Designing an antibody Fv against a bacterial DUF2853 family protein

An arginine flanked by an aspartate and a threonine marks this site on the target, a bacterial DUF2853 family protein. No binding has been measured, and all structures and effects described here are computed predictions.

Target: MTDWAADVKIYRPDADDAAIEGLLKTYRLVMTNRDSAYVAFSDPTELATVKTSFLQKKLGLTDSNEVLDAALAEVGETLKADRTKSRITVYYLLAEKFGKLDLFH

Starting Fv: VH: QVQLVESGGGVAQPGRSLRLSCAASGFTFIDKDMHWVRQAPGKGLEWVAGIAFDGTRKYYTDSVKGRFTISRDNSRSTLYLDINSLRAEDTAVYYCARDVKPYRPVELDLWGLGTLVTVSS VL: DIQVTQSPSSLSAFVGDRVTITCRASQGIYNYLNWYQQKPGRAPKLLISSTSTLQRGVPSRFTASGSGTHFTLTISSLQPEDFATYYCQQDSRSGRVAFGGGTKVDIK

In silico complex, binder last:
């Protein structure tokens, strides 16, 4: 079983542990499936799903598509060296970027 | 049917070059990352190289870096391995292997029968 | 660099025995670990993906588990057709792939 919390800490050594645990609890079933545990940033359908299901629905963001797409691009750039981008790490970085980590406490 | 067929192996002298080919059929080749794995006689499996489905990223084990080139022709559903500056330790059966899905951990769900490369003086 | 060590390198057992093969990964955070079976003169065959998921057509006597850096493959009741060499395999974040050294299973 992959240590998803440790993956977040590669990019955020001082990560909010409560937020990581909350994300892991919320997305536990998703993270047990090999295909859904990762995000393909070159796939517009996968990015659209992150935007609609996580950014807009879960985080409650009402920002423009331009703002949300720019945030996704920034996270993709931060993770560019990873061939396999963890969904928990993507979600953590996005929630952090919009000041929404406390939703997962 | 769904298969991978390697070719291009044979006997070669040290310092020479070979091109290995792998013909894919029965699946959508352009949706799959592809790999070469070799096995020296009586030895274990050694991953050699991998290539992304779109050819934009290539990966090599350290012992072959600079000598081997992995490539693919998606219009012909064919994977290649160009082996330059052959050495005795390159003697092996070379397998072509399909990776289940891009952007996910490597999982080699389809293998060819292999092609033998023998390097001898 | 990712490294995977596998033990034992060989074993012999009777038909019906329970056999366990161990892999240790050098890194615990990038790990889906796969298991392959290879019979003499044949290409490897994927047995188990993602640490514990049996591939289609693999008998239920094969099970696998693990977490962190420690992974096991178990054959609950060894059969004559299980005479083969078994390999574990992982990849790294950077796209490199490593196989274990293999475990040859001989039937007494």

Numbering is sequential along each chain. Binder residues are marked VH or VL, and unmarked residues are the target's. The arginine is Arg83, which starts out salt-bridged to VH Asp33 and VL Asp91. Each round modifies the template, meaning the best design so far, and is compared with it.

Round 1. The VL Y32K variant is predicted to bind about as strongly as the template, which is kept. In CDR-L1, the tyrosine packs against Trp4, Arg34 and Tyr38, whereas lysine only grazes Thr2. VL Ile29 also loses touch with Ala6, so this packing seems dispensable.

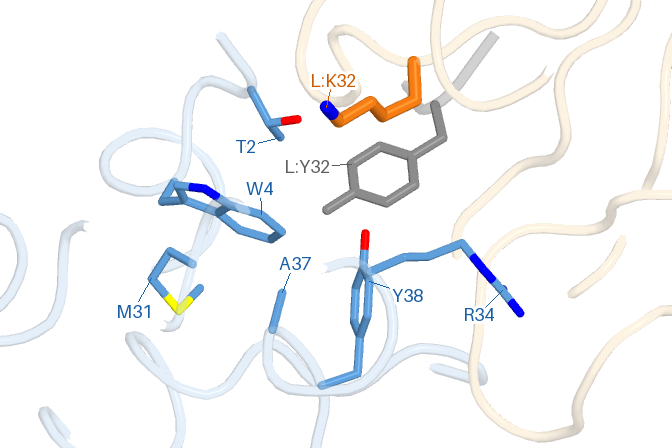
VL Y32K near Thr2, Trp4, Arg34 and Tyr38, with the old side chain gray, the new one orange and target residues blue. The close-ups each come from a single predicted structure, whose polar contacts are dashed; the text follows the consensus of the predictions, so the two can differ.

Round 2. VH P105M + VL G95N appears highly detrimental to predicted binding, and no reliable complex emerges. VH Pro105 in CDR-H3 packs against Arg34 and Tyr38 and hydrogen-bonds to Arg34 through its backbone, while VL Gly95 in CDR-L3 brushes Arg83. Either replacement could be responsible.

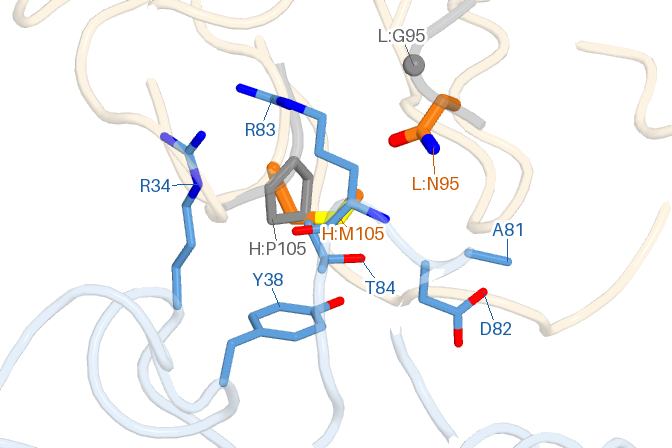
VH P105M + VL G95N near Arg34, Tyr38 and Arg83.

Round 3. Benchmarked against the template, VH V106D ranks lower for predicted binding. This CDR-H3 valine lightly touches Arg34 and Arg83. Aspartate forms a salt bridge with Arg83, but VH Asp33 loses its own, suggesting that the new acid displaces a better-placed partner.

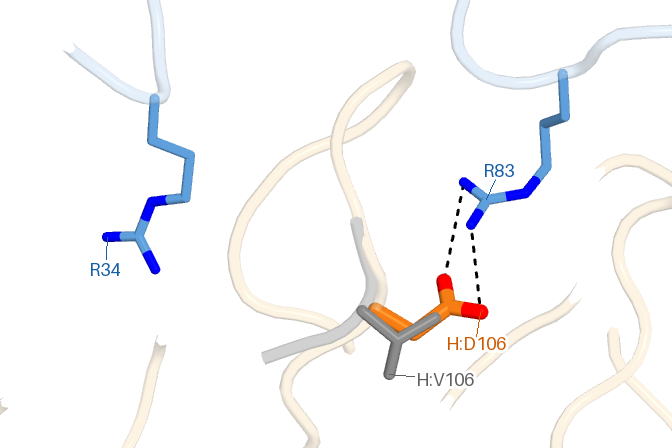
VH V106D beside Arg34 and Arg83.

Round 4. VL G28N is predicted to leave the Fv a much poorer binder, with no dependable placement on the target. This CDR-L1 glycine has no steady target contact, so contacts do not explain the loss. The loop may need a backbone shape that glycine allows.

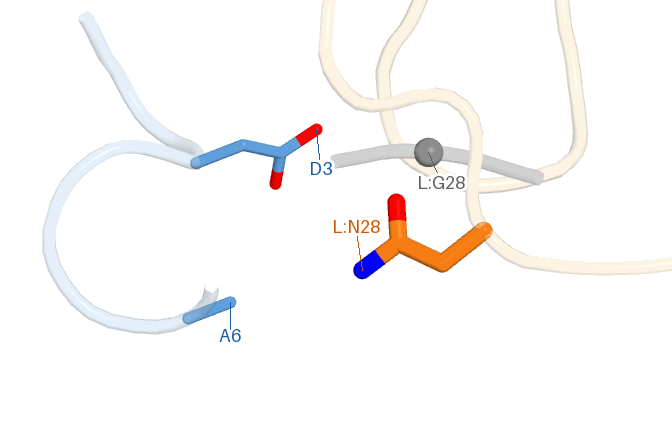
VL G28N near Asp3 and Ala6.

Round 5. With VL R93Y in place, predicted binding is far weaker and the pose is uncertain. In CDR-L3, the arginine packs against Ile10 and Asp82, forms a salt bridge with Asp82 and makes a backbone-to-backbone hydrogen bond with Arg83. Tyrosine cannot supply the charge, a plausible cause.

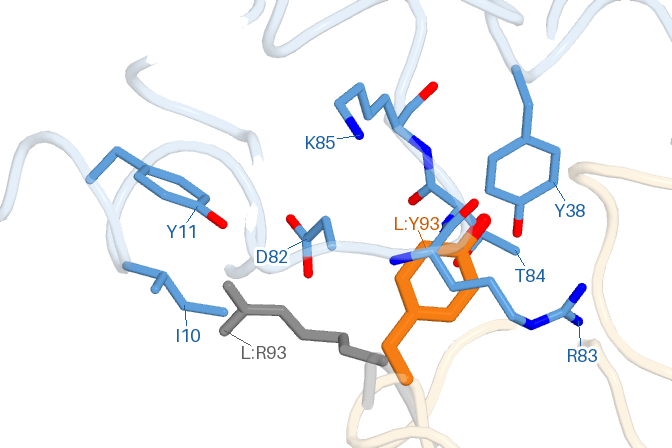
VL R93Y laid onto the template's pose, near Ile10, Asp82 and Arg83.

Round 6. The modelled interaction of the VL Y30R variant gains strength, making it the new template. The CDR-L1 tyrosine only skims Asp7, whereas arginine hydrogen-bonds to Thr84, and VL Tyr32 gains a hydrogen bond to Arg34. A long, positive hydrogen-bond donor probably suits this patch near Asp7 and Asp82.

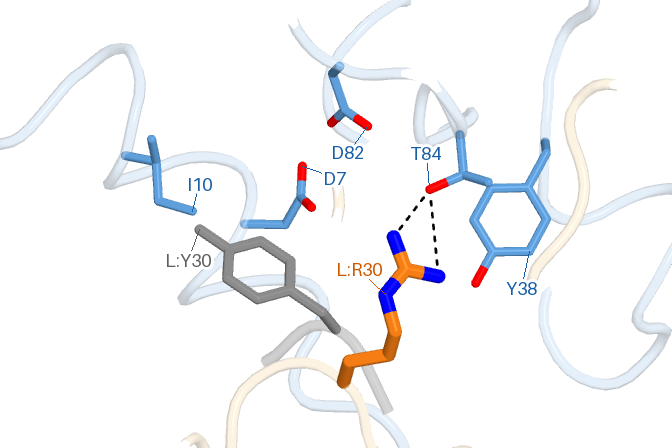
VL Y30R among Asp7, Asp82 and Thr84.

Round 7. VH D33Y + VH R104Q appears very damaging to predicted binding and yields no trustworthy pose. VH Asp33 in CDR-H1 pairs with Arg83. VH Arg104 in CDR-H3 packs against Arg34, Asp35 and Tyr38, forms a salt bridge with Glu46 and hydrogen-bonds to Arg83 and the Asp35 backbone. Both charges vanish together, so their effects cannot be separated.

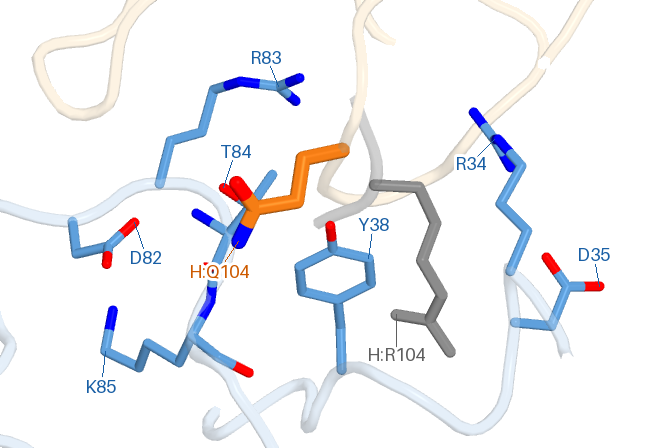
VH R104Q laid onto the template's pose, near Arg34, Asp35, Tyr38 and Arg83.

Round 8. Set against the template, VH P105G ranks far lower for predicted binding, without a credible docked position. Glycine has no ring to rest against Tyr38, and its flexibility may unsettle the backbone that hydrogen-bonds to Arg34.

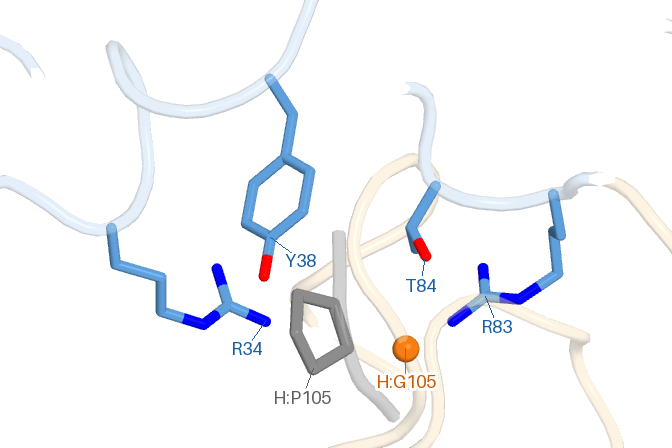
VH P105G laid onto the template's pose, near Arg34 and Tyr38.

Round 9. VH R57K + VL Y32E is predicted to make the Fv a better binder, and both replacements enter the template. In CDR-H2, VH Arg57 sits near the like-charged Lys85, while the lysine just reaches Lys80. VL Glu32 trades the tyrosine's Arg34 contacts for a hydrogen bond to Tyr38. VL Arg30 gains salt bridges with Asp7 and Asp82 and a hydrogen bond to the Thr84 backbone. These may explain the gain, but neither replacement can be credited alone.

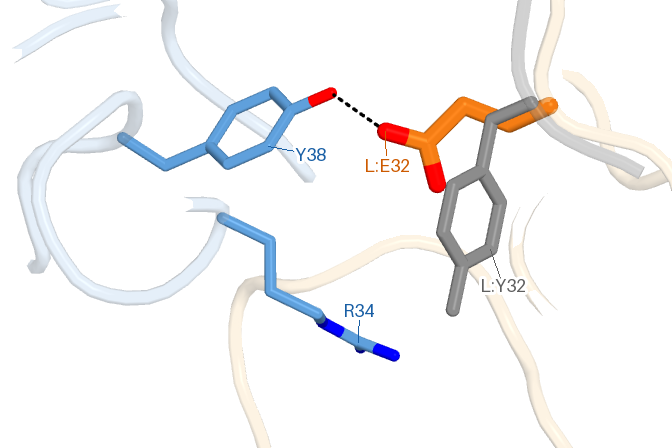
VL Y32E beside Arg34 and Tyr38.

Round 10. With VL S94R + VL G95Q, expected binding is much weaker than the template's. VL Arg94, like the serine, only brushes Ala81. VL Gln95 keeps the glycine's light touch on Arg83 and extends it to Lys80 and Ala81. VL Arg30 loses its Asp82 salt bridge, so the added bulk or charge may disturb neighboring contacts.

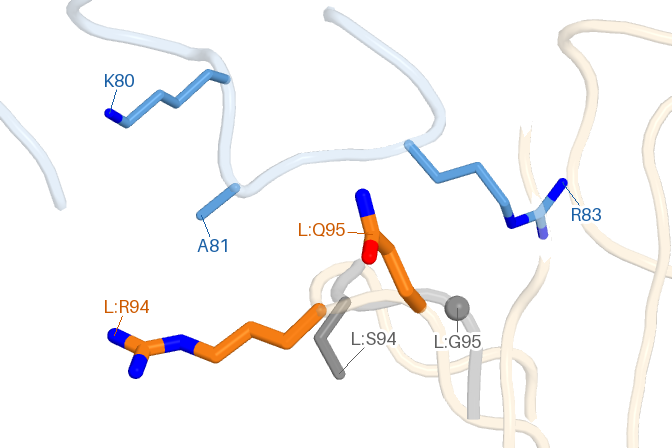
VL S94R + VL G95Q near Lys80, Ala81 and Arg83.

Round 11. The VH V100D variant roughly matches the template in predicted strength and is not adopted. In CDR-H3, a glancing contact with Arg34 becomes a salt bridge. It may add little because Arg34 already has a partner in VH Glu107 from the starting design.

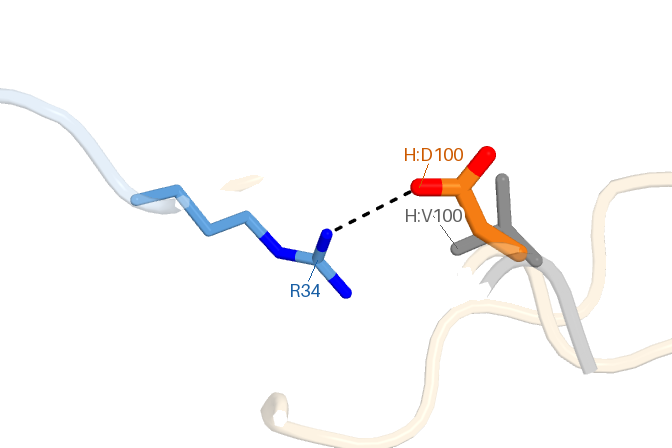
VH V100D beside Arg34.

Round 12. VL E32W + VL D91W appears detrimental to modelled binding. VL Trp32 packs against Arg34 in place of the hydrogen bond to Tyr38. VL Trp91 in CDR-L3 gives up the Arg83 salt bridge and only grazes Tyr38 and Thr84. VH Asp99 picks up Arg83 and VH Tyr103 packs against Ser42, apparently without compensating. Neither tryptophan is tested alone.

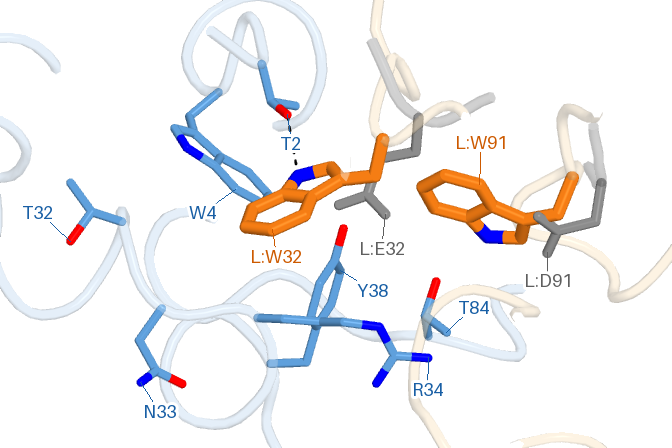
VL E32W + VL D91W near Arg34, Tyr38 and Thr84.

Round 13. Compared with the template, VH K101Y ranks lower for predicted binding. This CDR-H3 lysine lies against Asp35 and forms a salt bridge with it, while tyrosine finds no lasting contact. A positive charge seems the better match here.

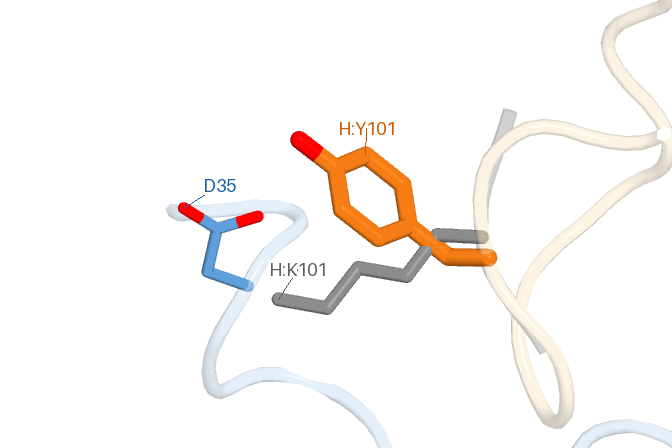
VH K101Y near Asp35.

Round 14. VL R93Y, now on the updated template, is predicted to give a much poorer binder. Tyrosine keeps the Ile10 packing and the backbone hydrogen bond with Arg83, but loses both the packing and the salt bridge with Asp82. That points to the Asp82 pairing as the arginine's key contribution.

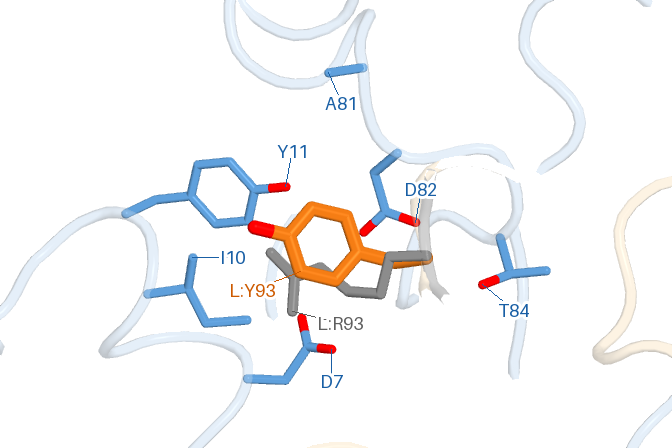
VL R93Y near Ile10, Tyr11 and Asp82.

Round 15. With VH P105F in place, computed binding is far weaker and no convincing complex forms. A large aromatic ring does not substitute for proline against Tyr38. Since glycine also fares badly, proline's compact shape and constrained backbone probably matter more than size or hydrophobicity alone.

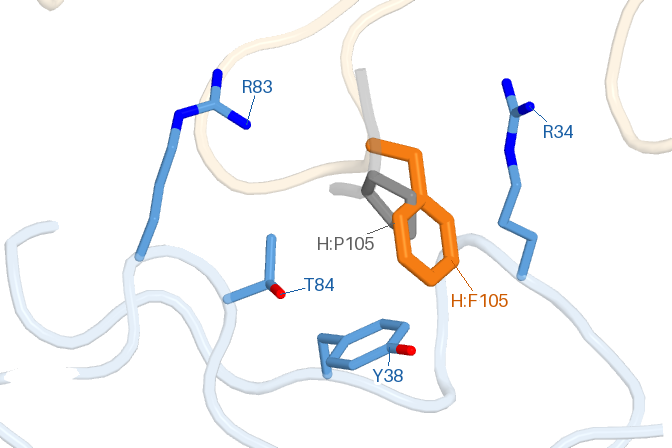
VH P105F laid onto the template's pose, near Arg34 and Tyr38.

Round 16. The predicted interaction of the VH D33Q variant loses a great deal of strength. The salt bridge with Arg83 becomes a neutral hydrogen bond, and the VH Pro102 backbone gains a hydrogen bond to the same arginine. Hydrogen bonding evidently does not replace the short, charged side chain.

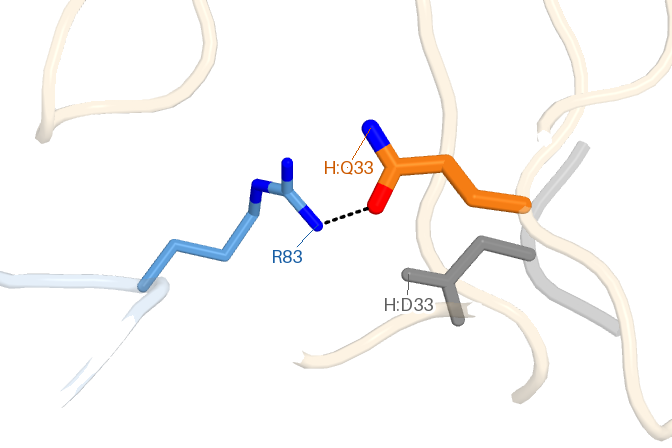
VH D33Q beside Arg83.

Round 17. VH Y103E appears highly beneficial to predicted binding and joins the template. Like the tyrosine, this CDR-H3 glutamate packs against Ala40 and hydrogen-bonds to Ser42, but it also bonds to the Phe41 and Ser42 backbone. Backbone NH groups are good partners for a carboxylate, which likely explains much of the gain. VH Phe53 now packs against Ser42 and VH Asp99 pairs with Arg83, although VH Lys57 moves near the like-charged Lys85.

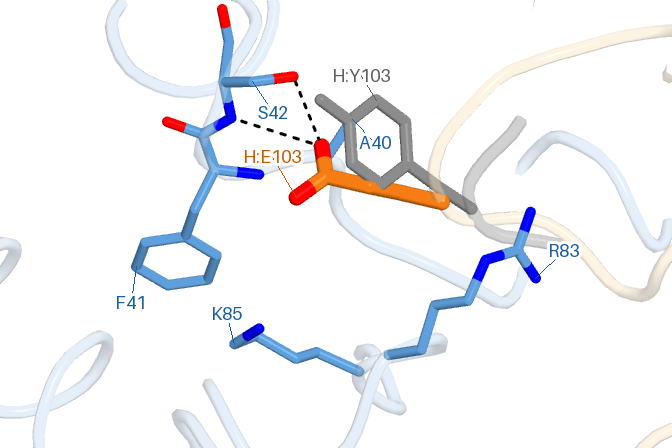
VH Y103E beside Ala40, Phe41 and Ser42.

Round 18. Against the template, VL N31D ranks about equally for predicted binding and is not retained. Both CDR-L1 side chains pack against Met1, and a hydrogen bond simply shifts from the Met1 backbone to that of Thr2.

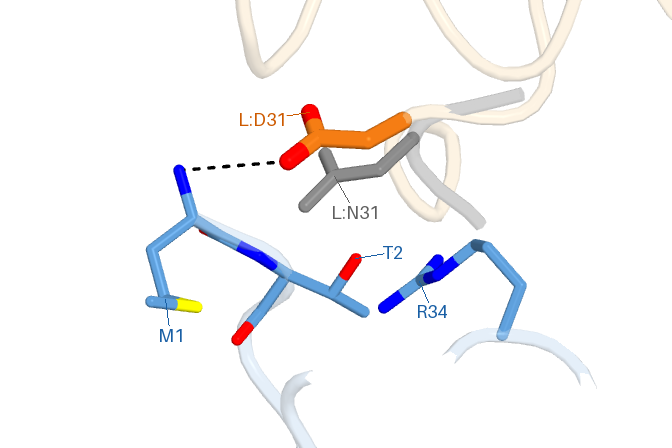
VL N31D near Met1 and Thr2.

The best design comes from round 17 and carries VH R57K + VH Y103E + VL Y30R + VL Y32E. Its interface is modelled with confidence, and its predicted binding is far better than at the start.

Final Fv: VH: QVQLVESGGGVAQPGRSLRLSCAASGFTFIDKDMHWVRQAPGKGLEWVAGIAFDGTKKYYTDSVKGRFTISRDNSRSTLYLDINSLRAEDTAVYYCARDVKPERPVELDLWGLGTLVTVSS VL: DIQVTQSPSSLSAFVGDRVTITCRASQGIRNELNWYQQKPGRAPKLLISSTSTLQRGVPSRFTASGSGTHFTLTISSLQPEDFATYYCQQDSRSGRVAFGGGTKVDIK

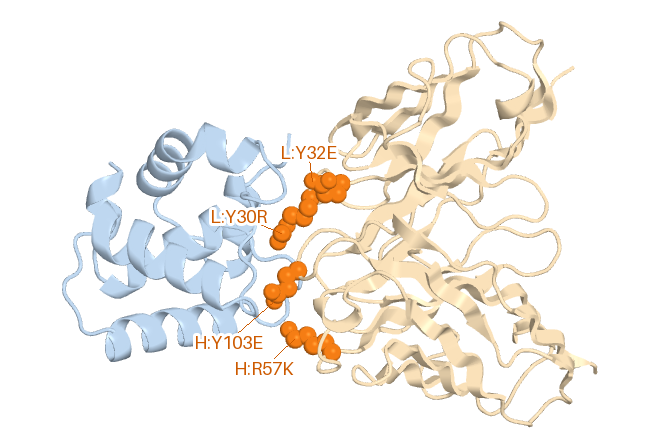
The final complex, with the target pale blue, the binder pale orange and side chains that differ from the start as orange spheres.

The predictions favor well-placed charges on both chains. Arg83 is best served by aspartate at VH 33, supported by VL Asp91 and VH Asp99. The acidic patch around Asp7 and Asp82 calls for arginines at VL 30 and VL 93, and the Ala40 to Ser42 loop for glutamate at VH 103. Proline is preferred at VH 105, against Arg34 and Tyr38. Lysine beats tyrosine at VH 101, although its Asp35 contact is not evident in the final model. VH Arg104, which pairs with Asp35 and Glu46, and VH Glu107, which pairs with Arg34, look worth keeping, though neither is tested alone.

VL 31, VL 32 and VH 100 tolerate some change. The predictions argue against replacing the salt-bridging residues with aromatics, adding a competing acid at VH 106, altering VL Gly28, or enlarging VL 94 and VL 95 together.